# Mutating a minibinder against an amidotransferase subunit

The starting design was a helical minibinder of 92 residues, and it had no well-defined position on its target. That target was subunit B of an aspartyl/glutamyl-tRNA(Asn/Gln) amidotransferase from an unclassified Caudoviricetes virus, possibly a single domain of it.

Target sequence: MEEGELTGGLPIYSDVEYLSKVPGMEPACKLIEESDLIYTINRLIVDNPDKTKLAKDKPMLAGWFIGQVMKEYGGKPDPTRVTTLVQRYLFGEKK

Starting design: GEDDRREEEKAKAALKKILKEFKRIVASESEDAKAEFRRILRKAIEQFGKDGNEETQGFVDFLEAIYKSLERNNLRAFIDFLEKFIKDVFDA

Structure prediction before any mutation:
């Protein structure tokens, strides 16, 4: 069976151990605060300056940022909210 | 440039067509709505993936995430996303 997330089959090297090392974390990962999304978006912007510069001329690059945020959070955030936040921080102000 | 604008018009047209099909499926309230959504999403992923350009890759990643999450009945969130994306990104 292909289990790319569970390498080696060791229980210590699993998502459960990773989550247990996050103090104060809720039992369910679906509680994602807006500040977490904003942090991720700004990190992506800083890490991808070329895409950030081009995004104003290539709207599908905004889609790239949205996709990376959704992927990082396992598809759980509200995509409409993510879109609003990406647009805000990527473009600053609407034209 | 003008080549970039032409590519963005093609992407915009494709997204609007996909959105129209999704809205029709939701309005039909079909018991097969999830299966039809999955089929349309797969076609969309293939279409944008064939272009192979970097600006669509993140959108492809988002479509794949929604495709995997369709078992959770999050169809309206995807429609709302597409409407907002087209409105705020292309038509702003």
């Amino acid at each position: 069976m292909e289990e790319g997330e569970l390498t080696g089959g060791l229980p210590i090297y699993s998502d459960v151990e990773y989550l247990s090392k996050v103090p104060g974390m809720e039992p369910a990962c679906k509680l994602i605060e807006e500040s977490d999304l904003i942090y991720t978006i700004n990190r992506l912007i800083v890490d991808n300056p070329d895409k950030t510069k081009l995004a104003k001329d290539k709207p599908m690059l905004a889609g790239w940022f949205i996709g990376q945020v959704m992927k990082e959070y396992g598809g759980k955030p509200d995509p409409t909210r993510v879109t609003t936040l990406v647009q805000r921080y990527l473009f600053g102000e609407k034209k | 440039g003008e080549d970039d604008r032409r590519e963005e018009e093609k992407a915009k047209a494709a997204l609007k067509k996909i959105l129209k099909e999704f809205k029709r499926i939701v309005a039909s309230e079909s018991e097969d709505a999830k299966a039809e959504f999955r089929r349309i999403l797969r076609k969309a992923i293939e279409q944008f993936g064939k272009d192979g350009n970097e600006e669509t890759q993140g959108f492809v990643d988002f479509l794949e995430a929604i495709y995997k999450s369709l078992e959770r009945n999050n169809l309206r969130a995807f429609i709302d996303f597409l409407e907002k994306f087209i409105k705020d990104v292309f038509d702003a």

All structures and outcomes here are computed predictions, plausible but untested by experiment. Each step mutated the current lead, the best binder up to that point, and was compared with it.

## Step 1: F81Y

F81Y added a hydroxyl to Phe81 in the binder's helix 4, which had no assignable target contacts. With it included, the binder was predicted to underperform the current lead. Its placement stayed uncertain, leaving the loss unexplained.

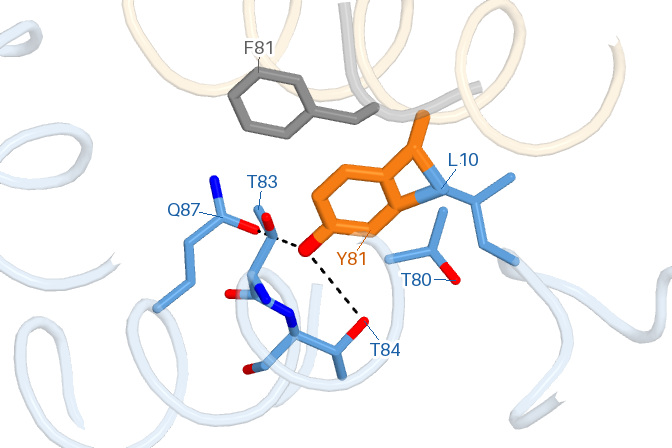
F81Y near target Thr80, Thr83 and Gln87, with the old side chain gray, the new one orange and target residues blue. In every panel, a dashed line is a polar contact in that particular model; some don't hold up in repeat predictions, and the text doesn't count them.

## Step 2: R72N, F85Q and A92S

These mutations put neutral polar residues at Arg72 in helix 3, Phe85 in helix 4 and the terminal Ala92, none with a known partner. The takeaway was that predicted binding deteriorated. No interface emerged to show why, and the starting design remained the lead.

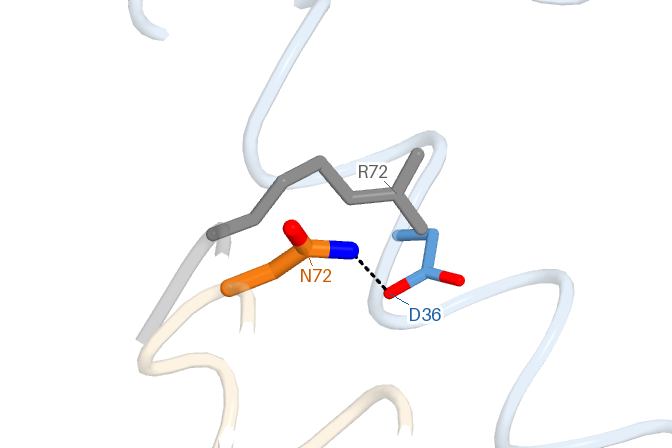
R72N beside target Asp36.

## Step 3: E8D and F85R

E8D shortened an acid in helix 1, and F85R replaced a ring with a positive charge. Neither original residue had defined contacts. On balance, predicted binding was unaffected. The variant was as poorly placed as its parent and was not kept.

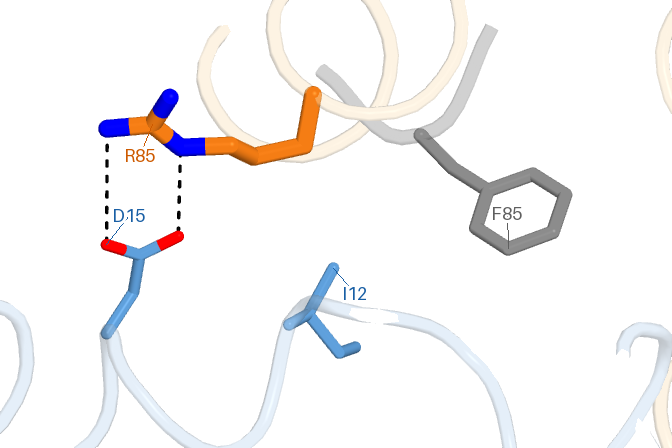
F85R with target Ile12 and Asp15.

## Step 4: F59Y and A77F

Phe59 in helix 3 gained a hydroxyl and Ala77 in helix 4 gained a ring, again with no established contacts to lose. Relative to the current lead, the pair seemed to disfavor complex formation in the model. The added bulk produced no reliable docking.

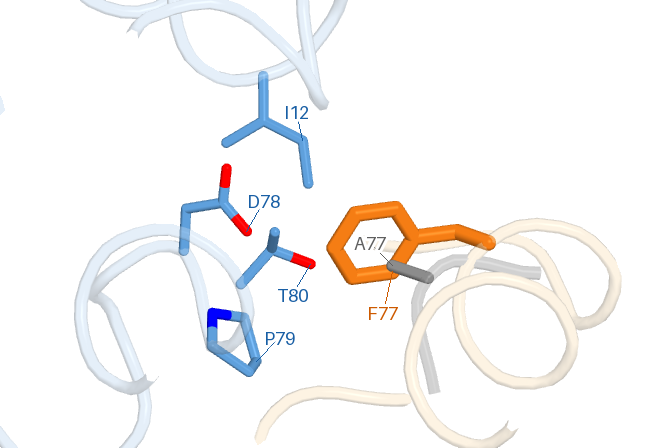
A77F with target Ile12, Asp78, Pro79 and Thr80.

## Step 5: E54I, F62H and F90M

Glu54 and Phe62 in helix 3 and Phe90 in helix 4, all without known partners, changed together. The resulting design was predicted to bind more loosely than the current lead. It found no settled position, and no single mutation could be blamed.

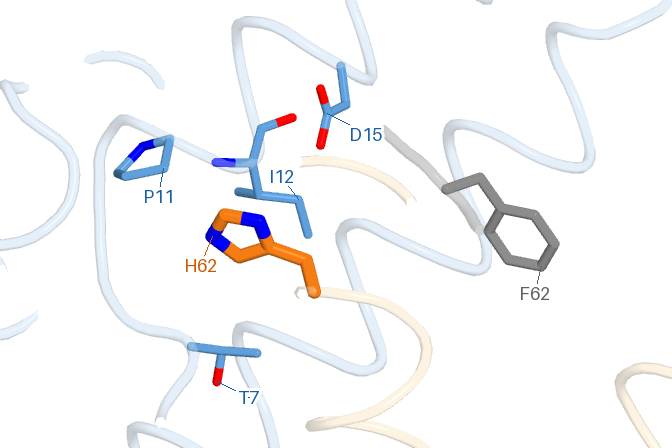
F62H with target Thr7, Pro11, Ile12 and Asp15.

## Step 6: F90L

F90L exchanged the ring of Phe90, whose contacts were undefined, for a smaller branched side chain. Carrying it, the binder was expected to track the current lead closely. Leu90 did pack against target Pro59 and Met60, a chemically sensible nonpolar pairing, but the starting design stayed in place.

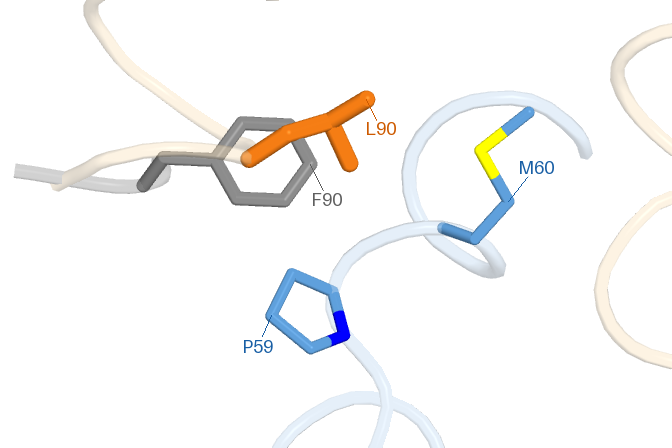
F90L beside target Pro59 and Met60.

## Step 7: G58F, F85W and F90M

Gly58 in helix 3 became a large aromatic, Phe85 grew to tryptophan and Phe90 became methionine. None had an identifiable partner beforehand. The upshot was a decline in predicted binding, with no dependable contacts to account for it.

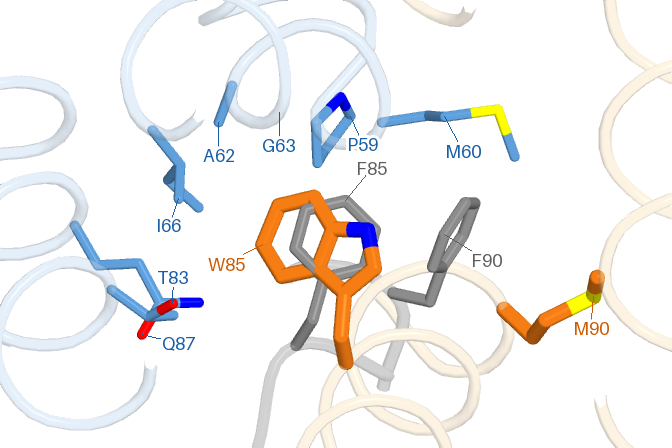
F85W and F90M with target Pro59, Met60, Ala62, Ile66 and Gln87.

## Step 8: F59G

F59G removed the whole side chain of Phe59, which had no defined target contact. The bottom line was poorer predicted binding. The complex remained unresolved, although trading a large nonpolar residue for glycine may have destabilized helix 3.

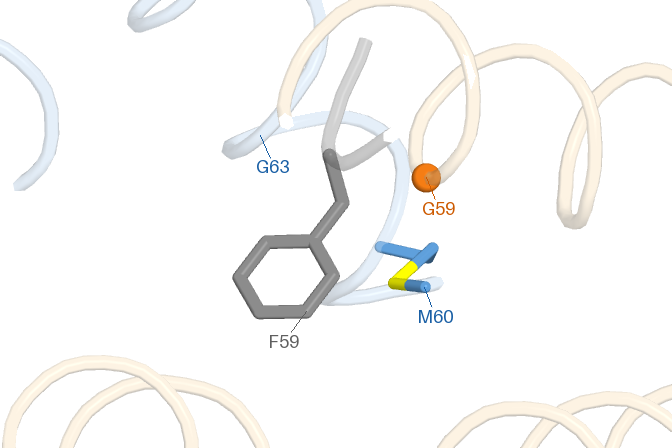
F59G near target Met60 and Gly63.

## Step 9: G58A and N73H

G58A added a methyl group to helix 3, and N73H placed an imidazole in the following loop. Neither old residue had assignable contacts. Against the current lead, the pair was predicted to favor complex formation strongly, and this variant became the lead.

The binder now had a defined position. Ala58 packed against target Trp64, while His73 hydrogen-bonded to the backbone of target Gly75, Lys76 and Pro77 and rested against Pro77 and Pro79. Alanine probably steadied the helix, and histidine suited a loop offering both backbone polar groups and proline rings. Their separate contributions were not tested.

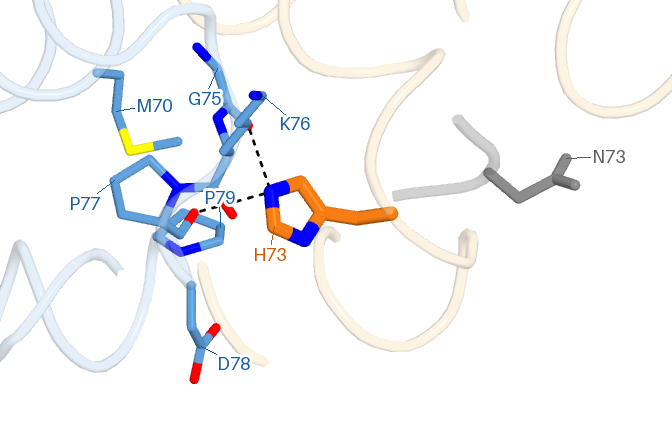
N73H against target Gly75, Lys76, Pro77 and Pro79.

## Step 10: E8S, S69R and F90Y

This step altered binder Glu8, which lay against target Lys58, Pro59 and Met60; Ser69 in helix 3, which touched target Gly75; and Phe90, which touched target Pro59. The result was a far looser predicted binder than the current lead. Its defined placement vanished. Shortening Glu8 or crowding the target loop with arginine could have contributed, as could the tyrosine hydroxyl.

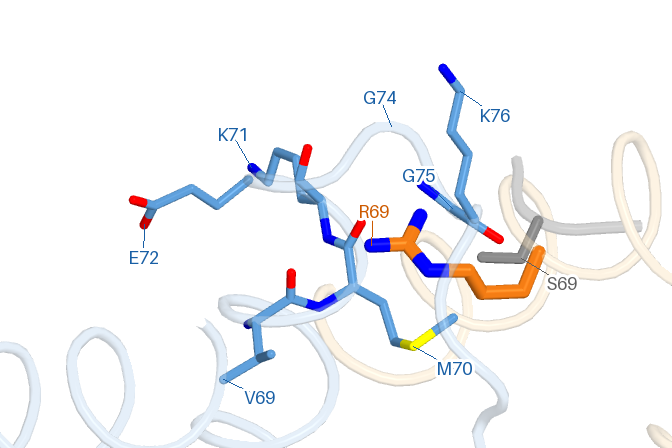
S69R near target Met70, Lys71, Gly74 and Gly75.

## Step 11: K84E and D88E

K84E reversed the charge of binder Lys84, which packed on target Thr80, Thr83 and Thr84 and hydrogen-bonded to the last. D88E lengthened Asp88, which shared a backbone hydrogen bond with target Gln87. With both included, the binder was expected to fall far short of the current lead. It no longer docked reliably, perhaps because two glutamates one turn apart repelled each other and disturbed this face of helix 4.

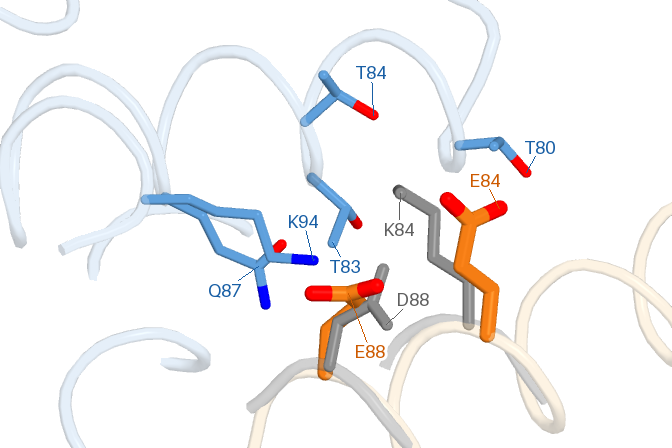
K84E and D88E facing target Thr80, Thr83, Thr84 and Gln87.

## Step 12: S69A, R72E and K84L

Three contacting binder residues changed. Ser69 touched target Gly75, and Lys84 lay on the target threonines. Arg72 hydrogen-bonded to the backbone of target Gly74 and packed on Gly75 and Lys76, close to the latter's positive charge. Taken together, predicted binding held steady, and the lead was unchanged.

Ala69 still touched target Gly75, Glu72 formed a salt bridge with target Lys76, and Leu84 packed on target Thr80 and Thr83. Better charge pairing may have been offset by the two lost hydrogen bonds.

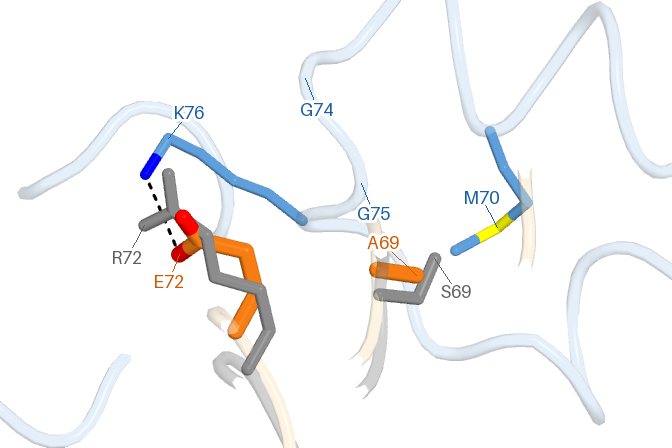
R72E and S69A beside target Gly74, Gly75 and Lys76.

## Step 13: E55R and F78R

Arginine replaced binder Glu55 in helix 3, salt-bridged to target Lys58, and Phe78 in helix 4, which only grazed target Pro79. The net result was much poorer predicted binding. The binder lost its defined position. Arg55 would have set like charges together, and removing Phe78 might have weakened the binder's own packing.

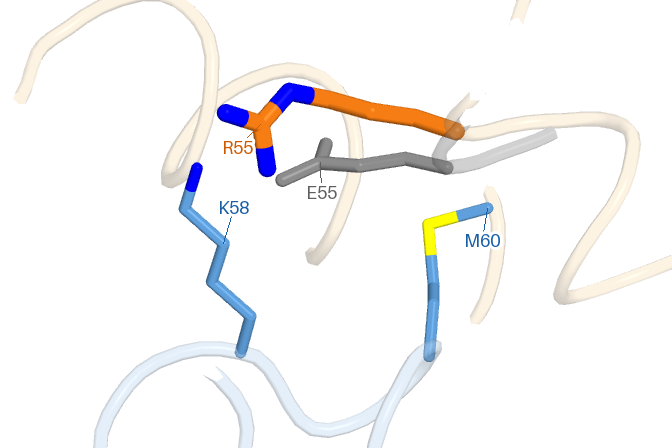
E55R near target Lys58 and Met60.

## Step 14: F90L

F90L was tried again, now on a lead in which Phe90 packed against target Pro59. In the model it favored complex formation, and it was carried forward.

Leu90 reached both target Pro59 and Met60. Binder Phe62 also gained contact with target Met60, and binder Phe85 with target Met60 and Ala62. Removing the bulky ring may have let the helices settle closer. The contrast with step 6 suggested that the benefit depended on the mutations from step 9.

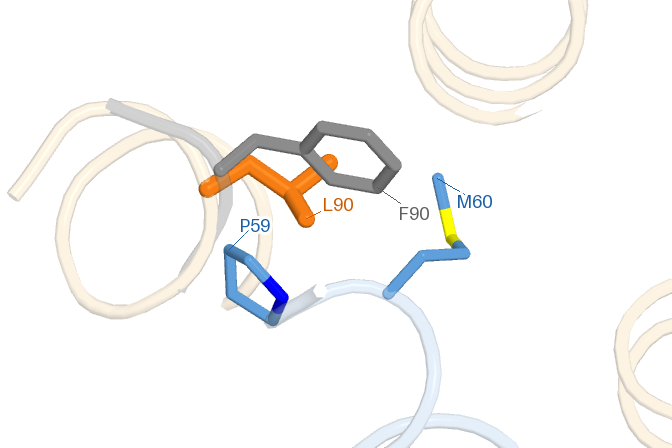
F90L with target Pro59 and Met60.

## Step 15: A65G

A65G removed the methyl group of binder Ala65, which sat against target Gly67 from helix 3. The resulting binder was modelled as looser than the current lead.

Gly65 only brushed target Gly67, Met70 and Lys71. Binder Asp61 and Glu64 gained salt bridges to target Lys71, but binder Phe62, Lys84 and Phe85 lost contact with target Met60, Thr84 and Ala62, respectively. The methyl had probably provided a close fit for which new charge pairs could not compensate.

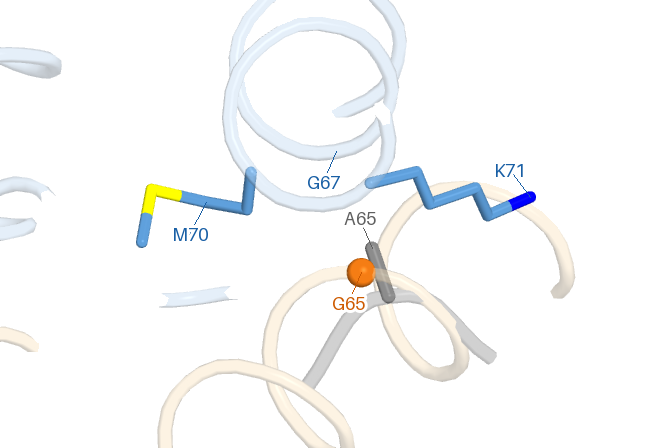
A65G opposite target Gly67, Met70 and Lys71.

## Step 16: L90N

L90N put a polar amide in place of the leucine touching target Pro59 and Met60. With it, the binder was predicted to keep pace with the current lead, and leucine was retained.

Asn90 made no persistent target contact. Binder Val89 and Ala92 picked up target Met60 and Pro59, respectively, while Ala11 and Phe62 lost Met60, and Asp88 traded its hydrogen bond to target Gln87 for packing. Neighbors apparently could compensate, so shedding the ring may have mattered more than leucine's own contacts.

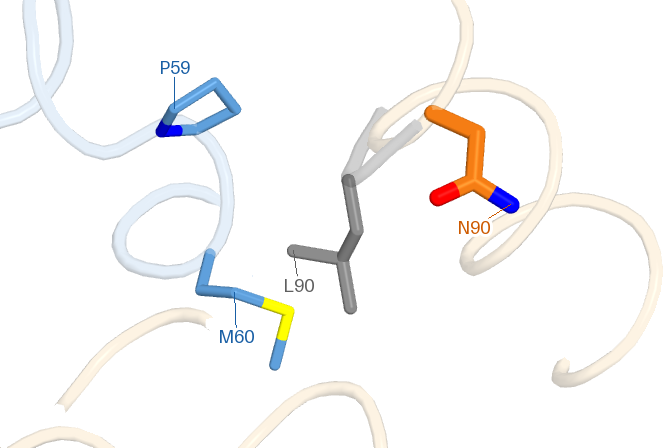
L90N beside target Pro59 and Met60.

## Step 17: L15F, F81Y and D88N

These mutations enlarged binder Leu15 in helix 1, which touched target Met60; added a hydroxyl to Phe81, which packed on target Ile66, Pro79 and Thr83; and neutralized Asp88, linked to target Gln87. The takeaway was a sharp fall in predicted binding. No reliable placement survived. A hydroxyl in a largely nonpolar site was one plausible cause, consistent with step 1, but it was not isolated here.

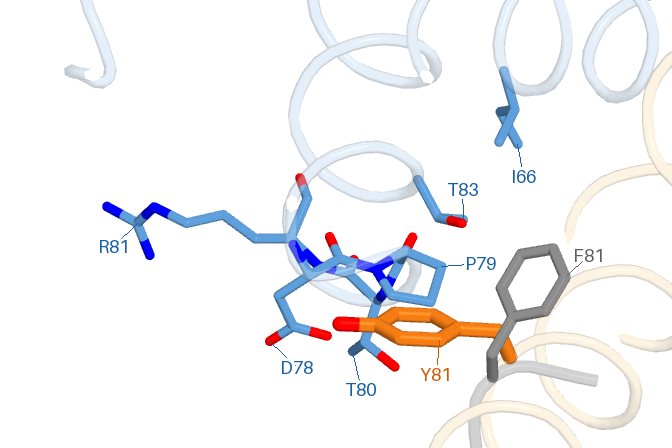
F81Y among target Ile66, Pro79, Thr80 and Thr83.

## Step 18: A65D

A65D introduced a carboxylate where binder Ala65 met target Gly67. The bottom line was far poorer predicted binding.

Asp65 touched target Gly67 and Lys71 without forming a salt bridge, and binder Phe62 lost target Met60. The site probably left too little room and water for a charged group. With glycine also disfavored, alanine appeared to be the best fit of the three.

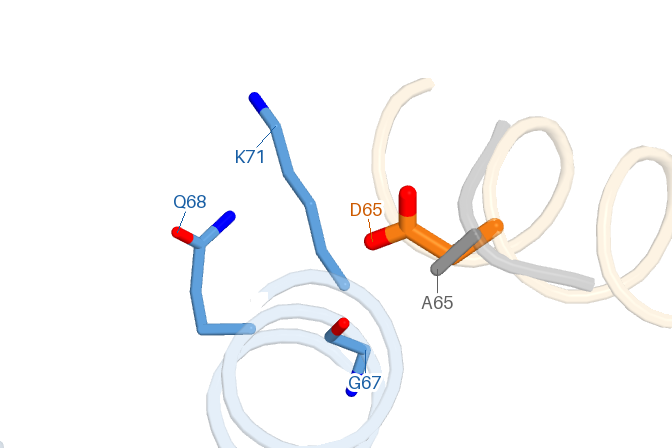
A65D facing target Gly67, Gln68 and Lys71.

## Step 19: E55D, D61E and A92Q

E55D shortened the binder acid paired with target Lys58. D61E lengthened the helix 3 acid that packed on and hydrogen-bonded to target Trp64. A92Q changed a terminal residue with no lasting contact. Relative to the current lead, the combination was predicted to favor complex formation, and it became the lead.

Asp55 kept the salt bridge and also packed against target Lys58. Glu61 held on to target Trp64 and added a hydrogen bond to target Gln68, while Gln92 stayed free. Better-matched acid lengths were a likely explanation, though no mutation was tested alone.

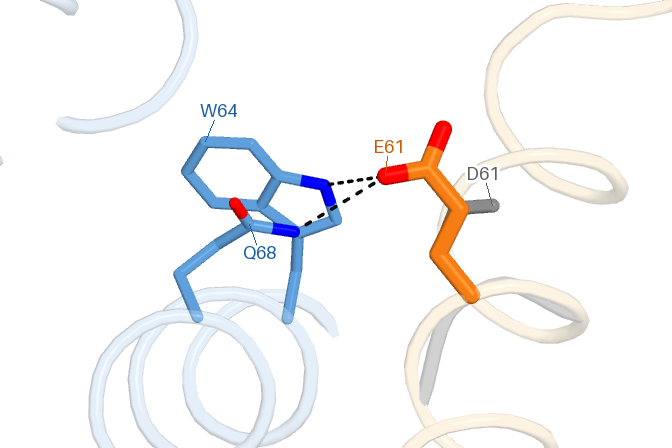
D61E with target Trp64 and Gln68.

## The final design

The best design overall carried E55D, G58A, D61E, N73H, F90L and A92Q. It was predicted to bind far better than the starting design, through a well-defined interface.

Final sequence: GEDDRREEEKAKAALKKILKEFKRIVASESEDAKAEFRRILRKAIEQFGKDGNEDTQAFVEFLEAIYKSLERHNLRAFIDFLEKFIKDVLDQ

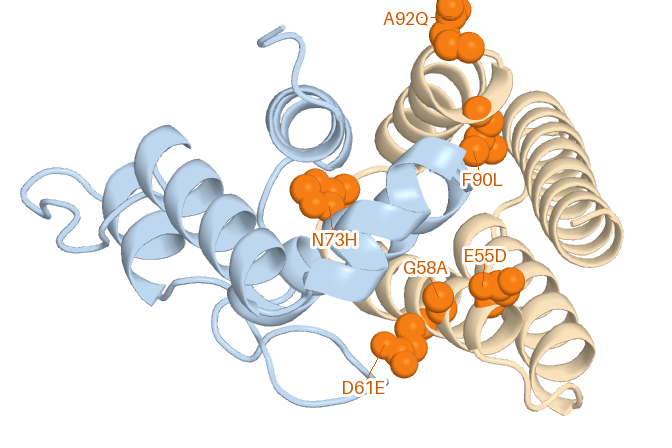
The final complex, with the target pale blue, the binder pale orange and side chains that differ from the start as orange spheres.

## What this target wants from a binder

The predictions favored a nonpolar surround for target Met60, supplied by binder Ala11, Leu15, Phe59, Phe62, Phe85 and Leu90, with Phe81 covering target Ile66, Pro79 and Thr83. Along helix 3 they favored small side chains: Ala58 against target Trp64 and Ala65 against target Gly67. Position 90 did better with leucine than phenylalanine once the binder was seated, and it tolerated asparagine.

At the edges, the favored design offered acids, Asp4 and Asp55, to target Lys58, with Glu8 alongside. Binder Glu61 bridged target Trp64 and Gln68, and His73 engaged the backbone of the target loop from Gly75 to Pro77.

The predictions argued most directly against glycine or aspartate at binder position 65 and, in the starting design, against glycine at 59 or tyrosine at 81. Combined mutations also cautioned against a positive charge facing target Lys58, arginine at binder position 69, and paired glutamates at 84 and 88. New salt bridges did not by themselves improve predicted binding, which appeared to depend more on preserving close packing.